The starting design is a 63-residue minibinder that lays a short strand and two helices against its target, a Roadblock/LAMTOR2 domain-containing protein from a Nitrososphaeria archaeon.

Target sequence: MPEESLMELCRRLVASSRESLESAMVVTEDGVILAHNPVDRVNEDAAAVGAAVVAGLKYISEHYGLGKVSRFDVDLVSGGARRKLVMKPMEGGKILILITSQRPNLGLIDLLLEQVR

Starting binder: MISIIVPEEKLLPTAIPIVKQQIEIVKELIKEGDGENVEEDKKMLKKLEKNLEKLEEQERKRQ

All structures and binding outcomes described here are computed, not measured in a lab.

The binder's strand pairs with the target's backbone at Asp75 and Val77. Its first helix follows a target helix from Asp45 to His63, over a largely nonpolar surface. Its second helix runs back alongside, from the target's Tyr59 past an acidic loop at Glu29 and Asp30. This design is the current lead until a mutant beats it, and each mutant is built on the lead of the moment.

L11D, Q22H and L29H, applied together, yield a far looser predicted binder. The binder's Leu11 normally nestles against the target's Val49, Leu76, Leu85 and Asp45, while its Gln22 and Leu29 lie farther along the target helix. The mutant cannot be placed reliably. An aspartate among nonpolar side chains and beside another acid is a plausible cause, though the histidines may contribute.

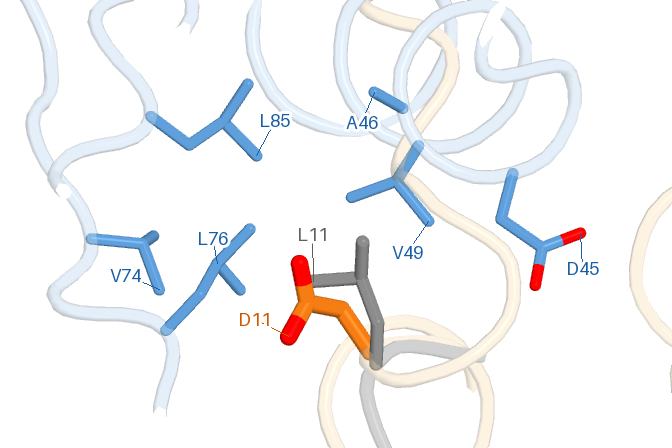
L11D laid onto the earlier pose near target Asp45, Val49, Leu76 and Leu85, with the old side chain gray, the new one orange and target residues blue. Dashes in these pictures mark polar contacts in a single prediction; a bond that most other predictions lack is treated as absent in the text.

In the V6K and R62A mutant, the modelled hold on the target is much weaker. The binder's Val6 rests on target Val74 in the strand pairing, and its Arg62 forms a salt bridge with target Asp45. With both replaced, no convincing binding position emerges, and either loss could be responsible.

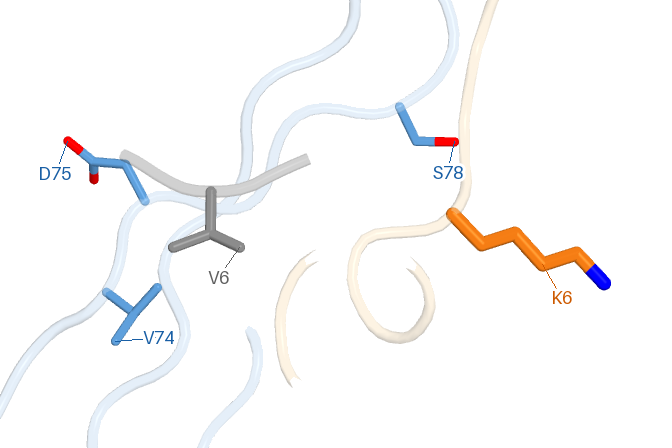
V6K laid onto the earlier pose, with target Val74, Asp75 and Ser78.

The interface with S3Q, L11A and N37F is predicted to be far worse than the current lead's. Again the binder's placement is uncertain. Its Ser3 and Asn37 only graze the target to begin with, so suspicion falls on Ala11, which is probably too small to fill the leucine's space.

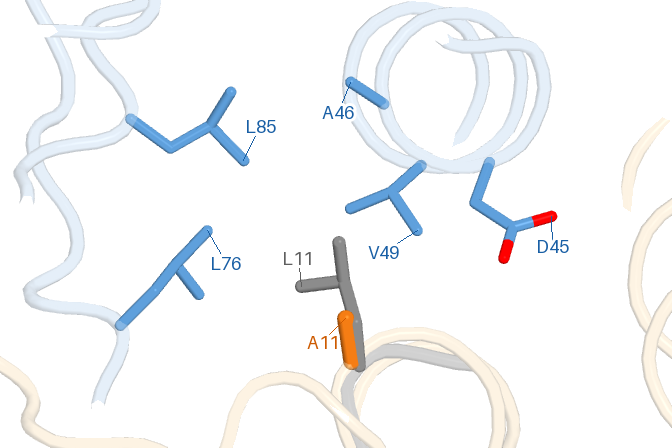
L11A beside target Asp45, Val49, Leu76 and Leu85.

Judged against the current lead, S3R with V6N greatly diminishes computed binding. Neither new residue keeps a stable contact, and binder Glu8 loses its backbone hydrogen bond to target Val77. Valine favors strands and asparagine much less so, which suggests that the pairing is coming undone.

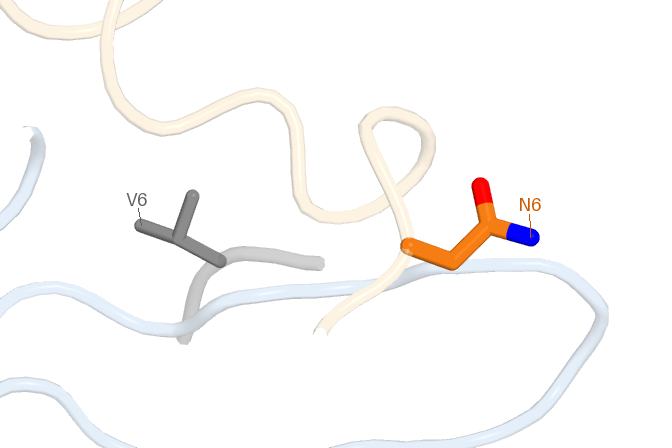
V6N, with the old binder laid onto the new pose and no target residue near enough to draw.

The P7E and N51F mutant shows a loss in predicted affinity. Binder position 7 only brushes target Val77 either way. The binder's Phe51 spreads over target Glu29, Asp30, Ala51 and Ala52, but gives up the asparagine's hydrogen bond to the Glu29 backbone, and binder Leu55 slips off target Ala52. The ring may be crowding its neighbor.

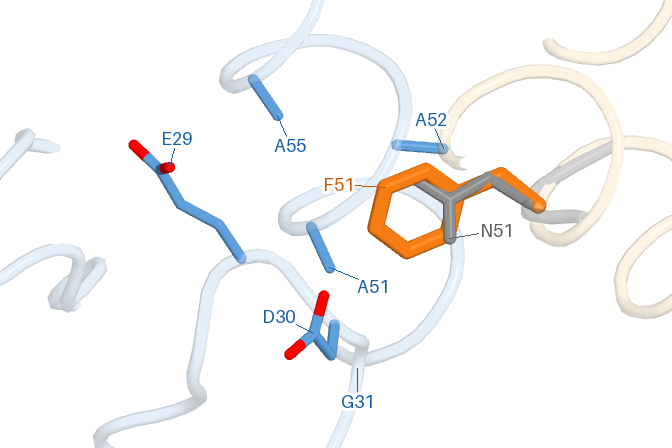
N51F among target Glu29, Asp30, Ala51 and Ala52.

L29F and D41H, applied to this binder, yield a tighter predicted complex. Where binder Leu29 reached only target His63, phenylalanine also meets Tyr59, Ile60 and Tyr64, an aromatic-rich patch well suited to a ring. The binder's His41 keeps the aspartate's hydrogen bonding and packing with target Tyr59. The wider packing is the visible difference, though either mutation may help. Both carry forward in the current lead.

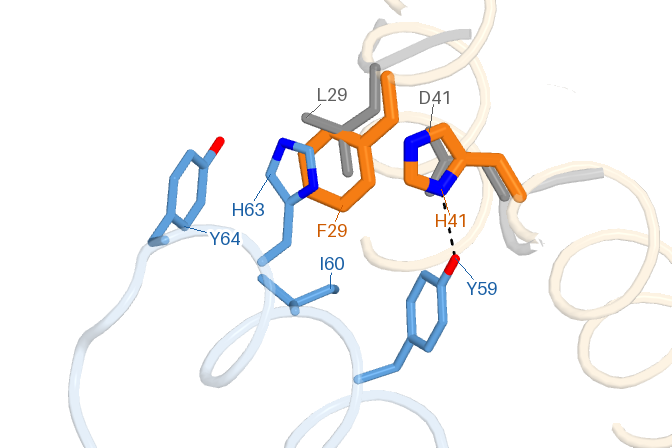
L29F and D41H with target Tyr59, Ile60, His63 and Tyr64.

In the P7I and L11V mutant, the binder's expected hold is weaker. Its Ile7 stays as peripheral as the proline was. Its Val11 retains target Val49 but no longer reaches Asp45, Ala46, Leu76 or Leu85, so this site seems to need length as well as a nonpolar side chain.

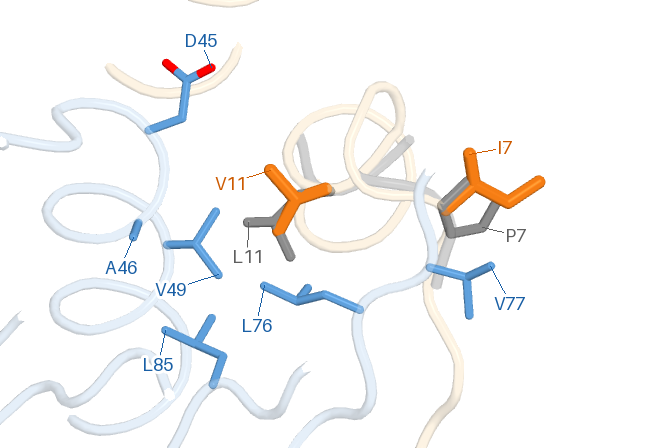
L11V and P7I with target Val49, Leu76, Val77 and Leu85.

With E8I and L55Y, the computed interface is far poorer than the current lead's. Isoleucine cannot reproduce binder Glu8's salt bridge to target Arg83 or its hydrogen bond to target Asn43. Tyrosine may also be too bulky where binder Leu55 fits against target Ala48, Val49 and Ala52. There is no trustworthy pose to settle the matter.

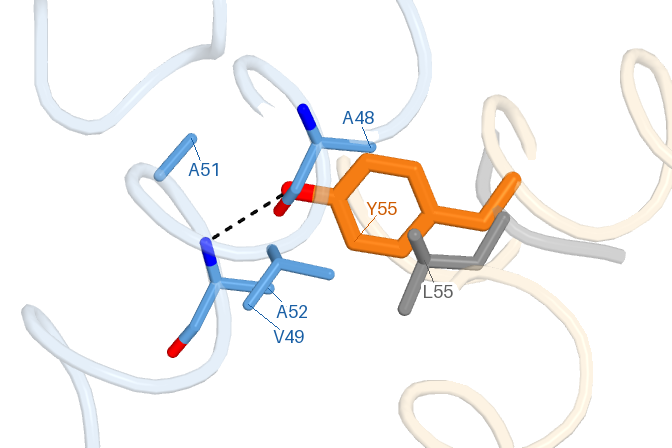
L55Y beside target Ala48, Val49, Ala51 and Ala52.

Compared with the current lead, V6Y with E40F sharply reduces predicted binding. The binder's Phe40 gains contact with target Tyr59, but its Tyr6 leaves target Val74 and merely skims Ser78. Backbone hydrogen bonds to target Asp75 and Val77 disappear, suggesting that the paired strand cannot accommodate so large a ring.

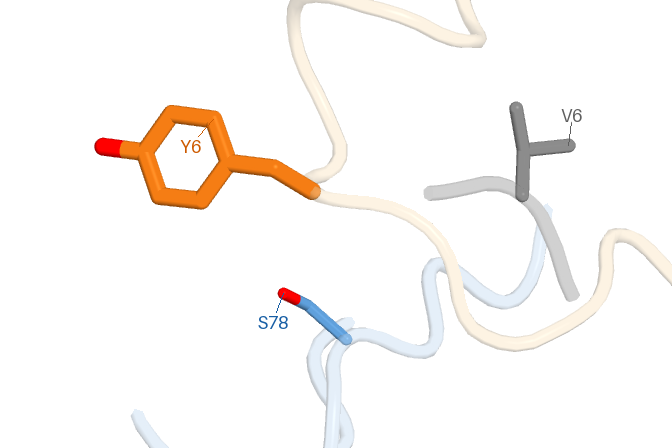
V6Y near target Ser78, with the old binder laid onto the new pose.

The E8F and F29L mutant shows a large loss in modelled affinity. The binder's Phe8 keeps its backbone hydrogen bond but trades polar links to target Asn43 and Arg83 for packing on Leu76 and Ser78. Meanwhile, binder Leu29 falls short of target Tyr59 and Ile60. Both ends of the interface probably suffer.

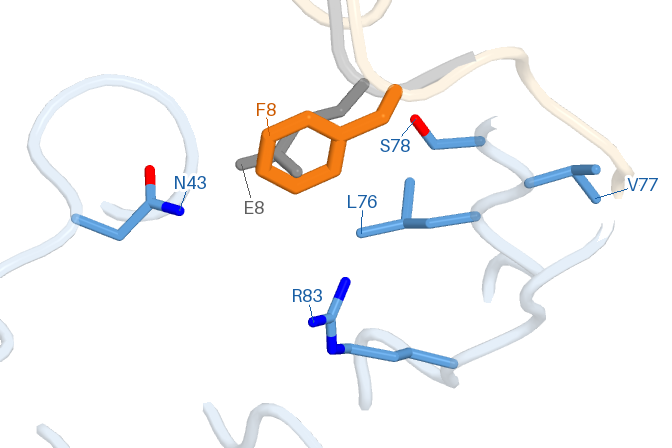
E8F with target Asn43, Leu76, Ser78 and Arg83.

E8Q, Q22M and K54W together yield a looser predicted binder. Its Gln8 loses the links to target Asn43 and Arg83, while its Met22 and Trp54 give up hydrogen bonds to the target backbone at Val53 and Asp30. Each finds some new packing, apparently too little to pay for the lost polar interactions.

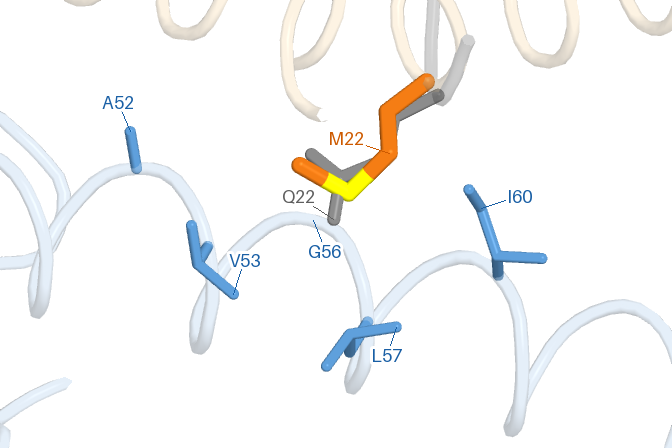
Q22M against target Val53, Gly56, Leu57 and Ile60.

In the S3D, M44F and L55D mutant, the computed hold is much weaker. No dependable pose remains to explain why. Replacing binder Leu55 with aspartate would put a charge against the target's nonpolar Ala48, Val49 and Ala52, a likely penalty, but the three effects cannot be separated.

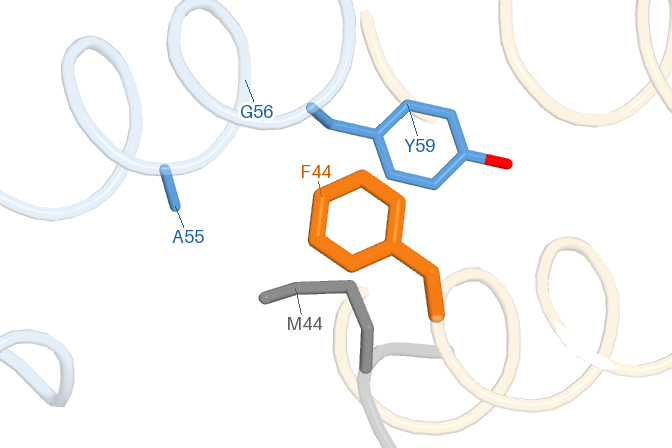
M44F near target Ala55, Gly56 and Tyr59.

The interface with Q22F, H41F and L48W is expected to be far worse than the current lead's. The binder's Phe22 and Trp48 both press on target Gly56 and Ile60, while its Phe29 loses target Tyr59 and Ile60. Its Phe41 also drops the hydrogen bonding to target Tyr59. These large rings seem to compete for the same surface.

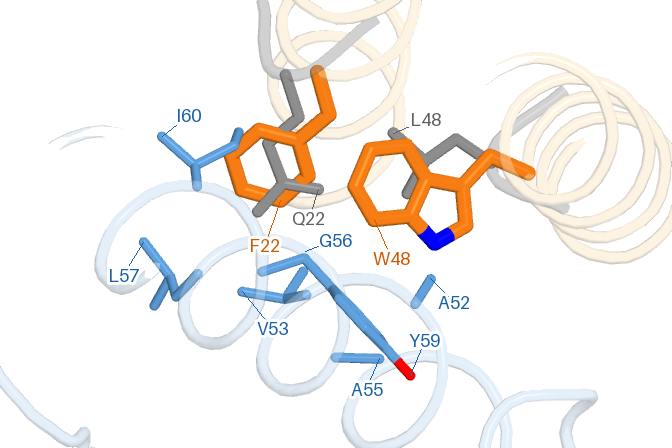
Q22F and L48W over target Val53, Gly56, Tyr59 and Ile60.

Judged against the current lead, I4M, Q22N and N51F leave predicted binding about the same. The binder's Met4 preserves the strand pairing, its Asn22 hydrogen bonds to the backbone of target Ala52, and its Phe51 lies against the acidic loop. Binder Glu8 gains a hydrogen bond to target Ser78, but binder Leu11, Leu12 and Phe29 each shed packing. Gains and losses may cancel, and these mutations are not kept.

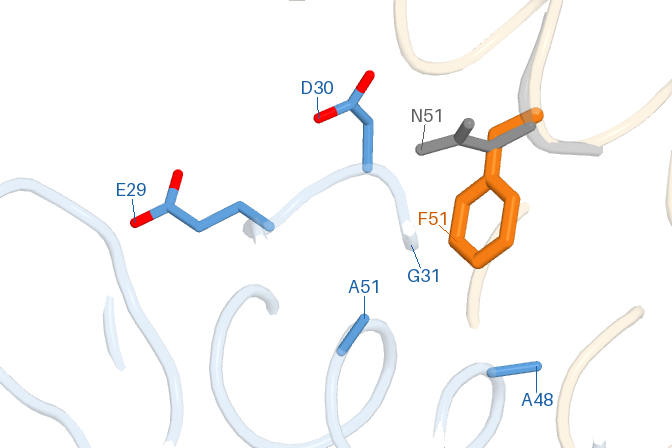
N51F near target Asp30, Gly31, Ala48 and Ala51, with the old binder laid onto the new pose.

The P7Y and N51Y mutant shows a drop in computed affinity. Both tyrosines add packing, and binder Tyr51 even keeps the hydrogen bond to target Glu29. However, binder Glu8 loses its salt bridge and binder Leu55 loses target Ala52, so local gains appear to cost useful contacts elsewhere.

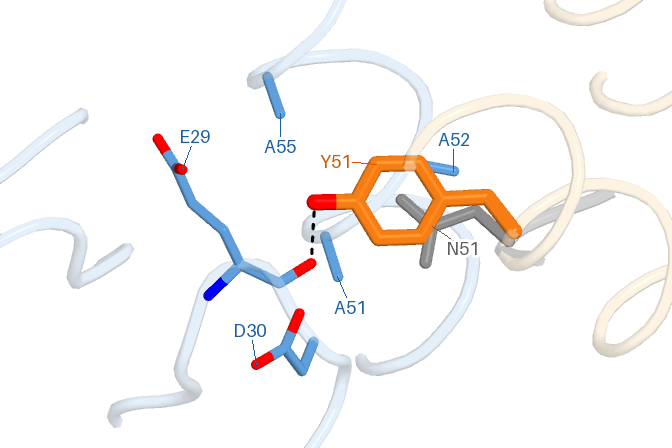
N51Y with target Glu29, Asp30, Ala51, Ala52 and Ala55.

E8H and E40W, applied to the current lead, yield a far looser modelled binder. Its His8 still hydrogen bonds to target Asn43 and Val77 but lacks the salt bridge to Arg83. Its Trp40 settles on target Tyr59, seemingly at the expense of binder His41, which loses part of its grip there. Either change could account for the drop.

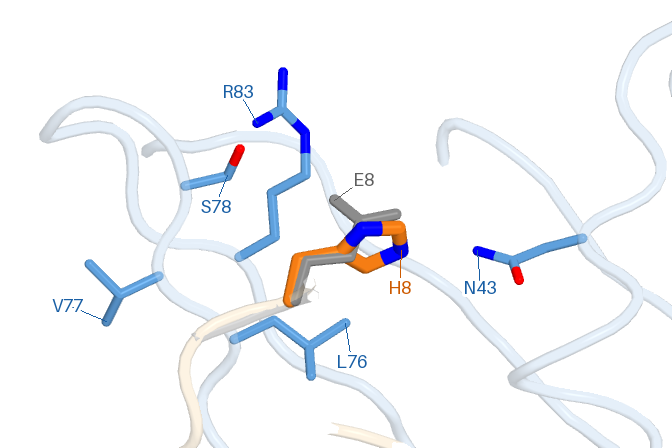
E8H beside target Asn43, Val77 and Arg83.

In the I4M, E40K and M44F mutant, the predicted hold on the target is stronger. The binder's Phe44 keeps the methionine's contact with target Tyr59 and also covers Ala55 and Gly56, small residues that leave room for a flat ring. Its Lys40 now lies against target Tyr59, and its Met4 keeps the backbone bond to target Asp75. No single mutation can take the credit, though the earlier loss with M44F now looks more likely to stem from its companions. All three join the current lead.

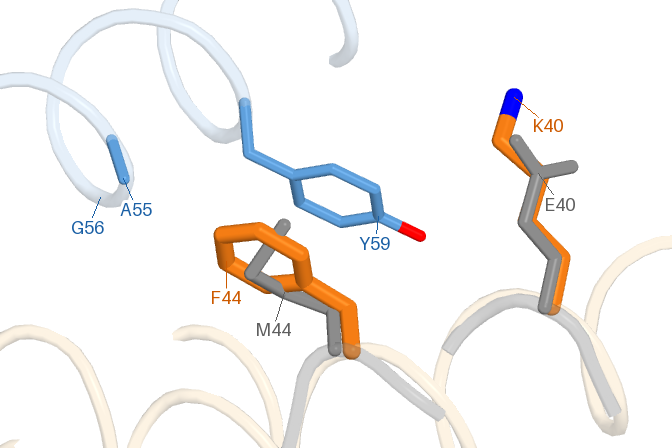
M44F and E40K with target Ala55, Gly56 and Tyr59.

With P7E, K47R and N51F, the interface is predicted to be far worse than the current lead's. The binder's Arg47 forms salt bridges with both target Glu29 and Asp30. Yet as its Phe51 moves in, its Val19 and Leu55 lose target Ala52, and its Lys54 loses the hydrogen bond to target Asp30. Disturbed central packing plausibly outweighs the added charge pairing.

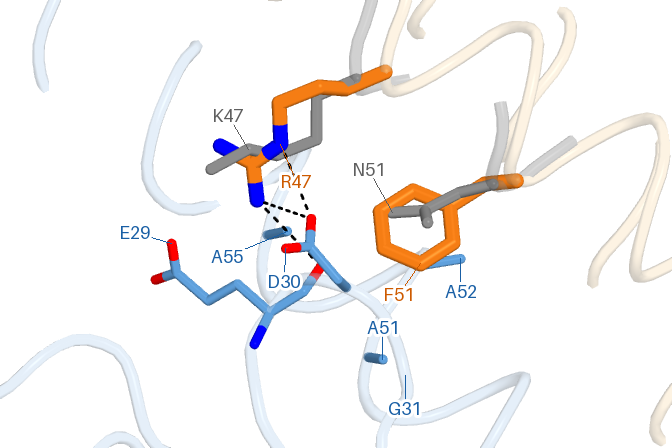
N51F and K47R with target Glu29, Asp30, Ala51 and Ala52.

The best design overall carries I4M, L29F, E40K, D41H and M44F. It is predicted to bind better than the starting design, and its interface is modelled with confidence.

Final binder: MISMIVPEEKLLPTAIPIVKQQIEIVKEFIKEGDGENVEKHKKFLKKLEKNLEKLEEQERKRQ

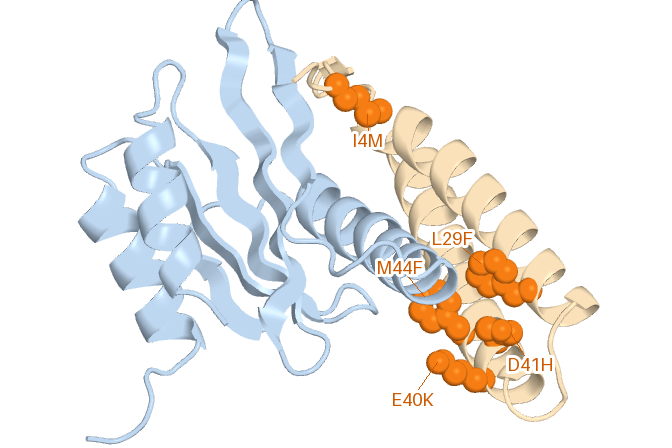
The whole final complex, with the target pale blue, the binder pale orange and side chains that differ from the start as orange spheres.

Against this target, the predictions favor an intact strand pairing supported by three binder residues: a compact, strand-forming Val6, an acidic Glu8 facing target Arg83, and a Leu11 long enough to reach target Leu76 and Leu85. Every mutant that changes one of these fares worse, though always alongside other mutations. In the middle of the interface, they favor a binder with leucine at 55 and modest hydrogen-bonding side chains at 22 and 51.

The predicted gains cluster around the target's Tyr59, where the favored binder has phenylalanines at 29 and 44, a hydrogen-bonding histidine at 41 and lysine at 40. The predictions argue against charges at the binder's nonpolar positions 6, 11 and 55, and against crowding large rings into 22 and 48 together. No mutant with a ring at 51 improves on its lead. Extra bulk seems to pay where it covers open target surface and leaves neighboring contacts in place.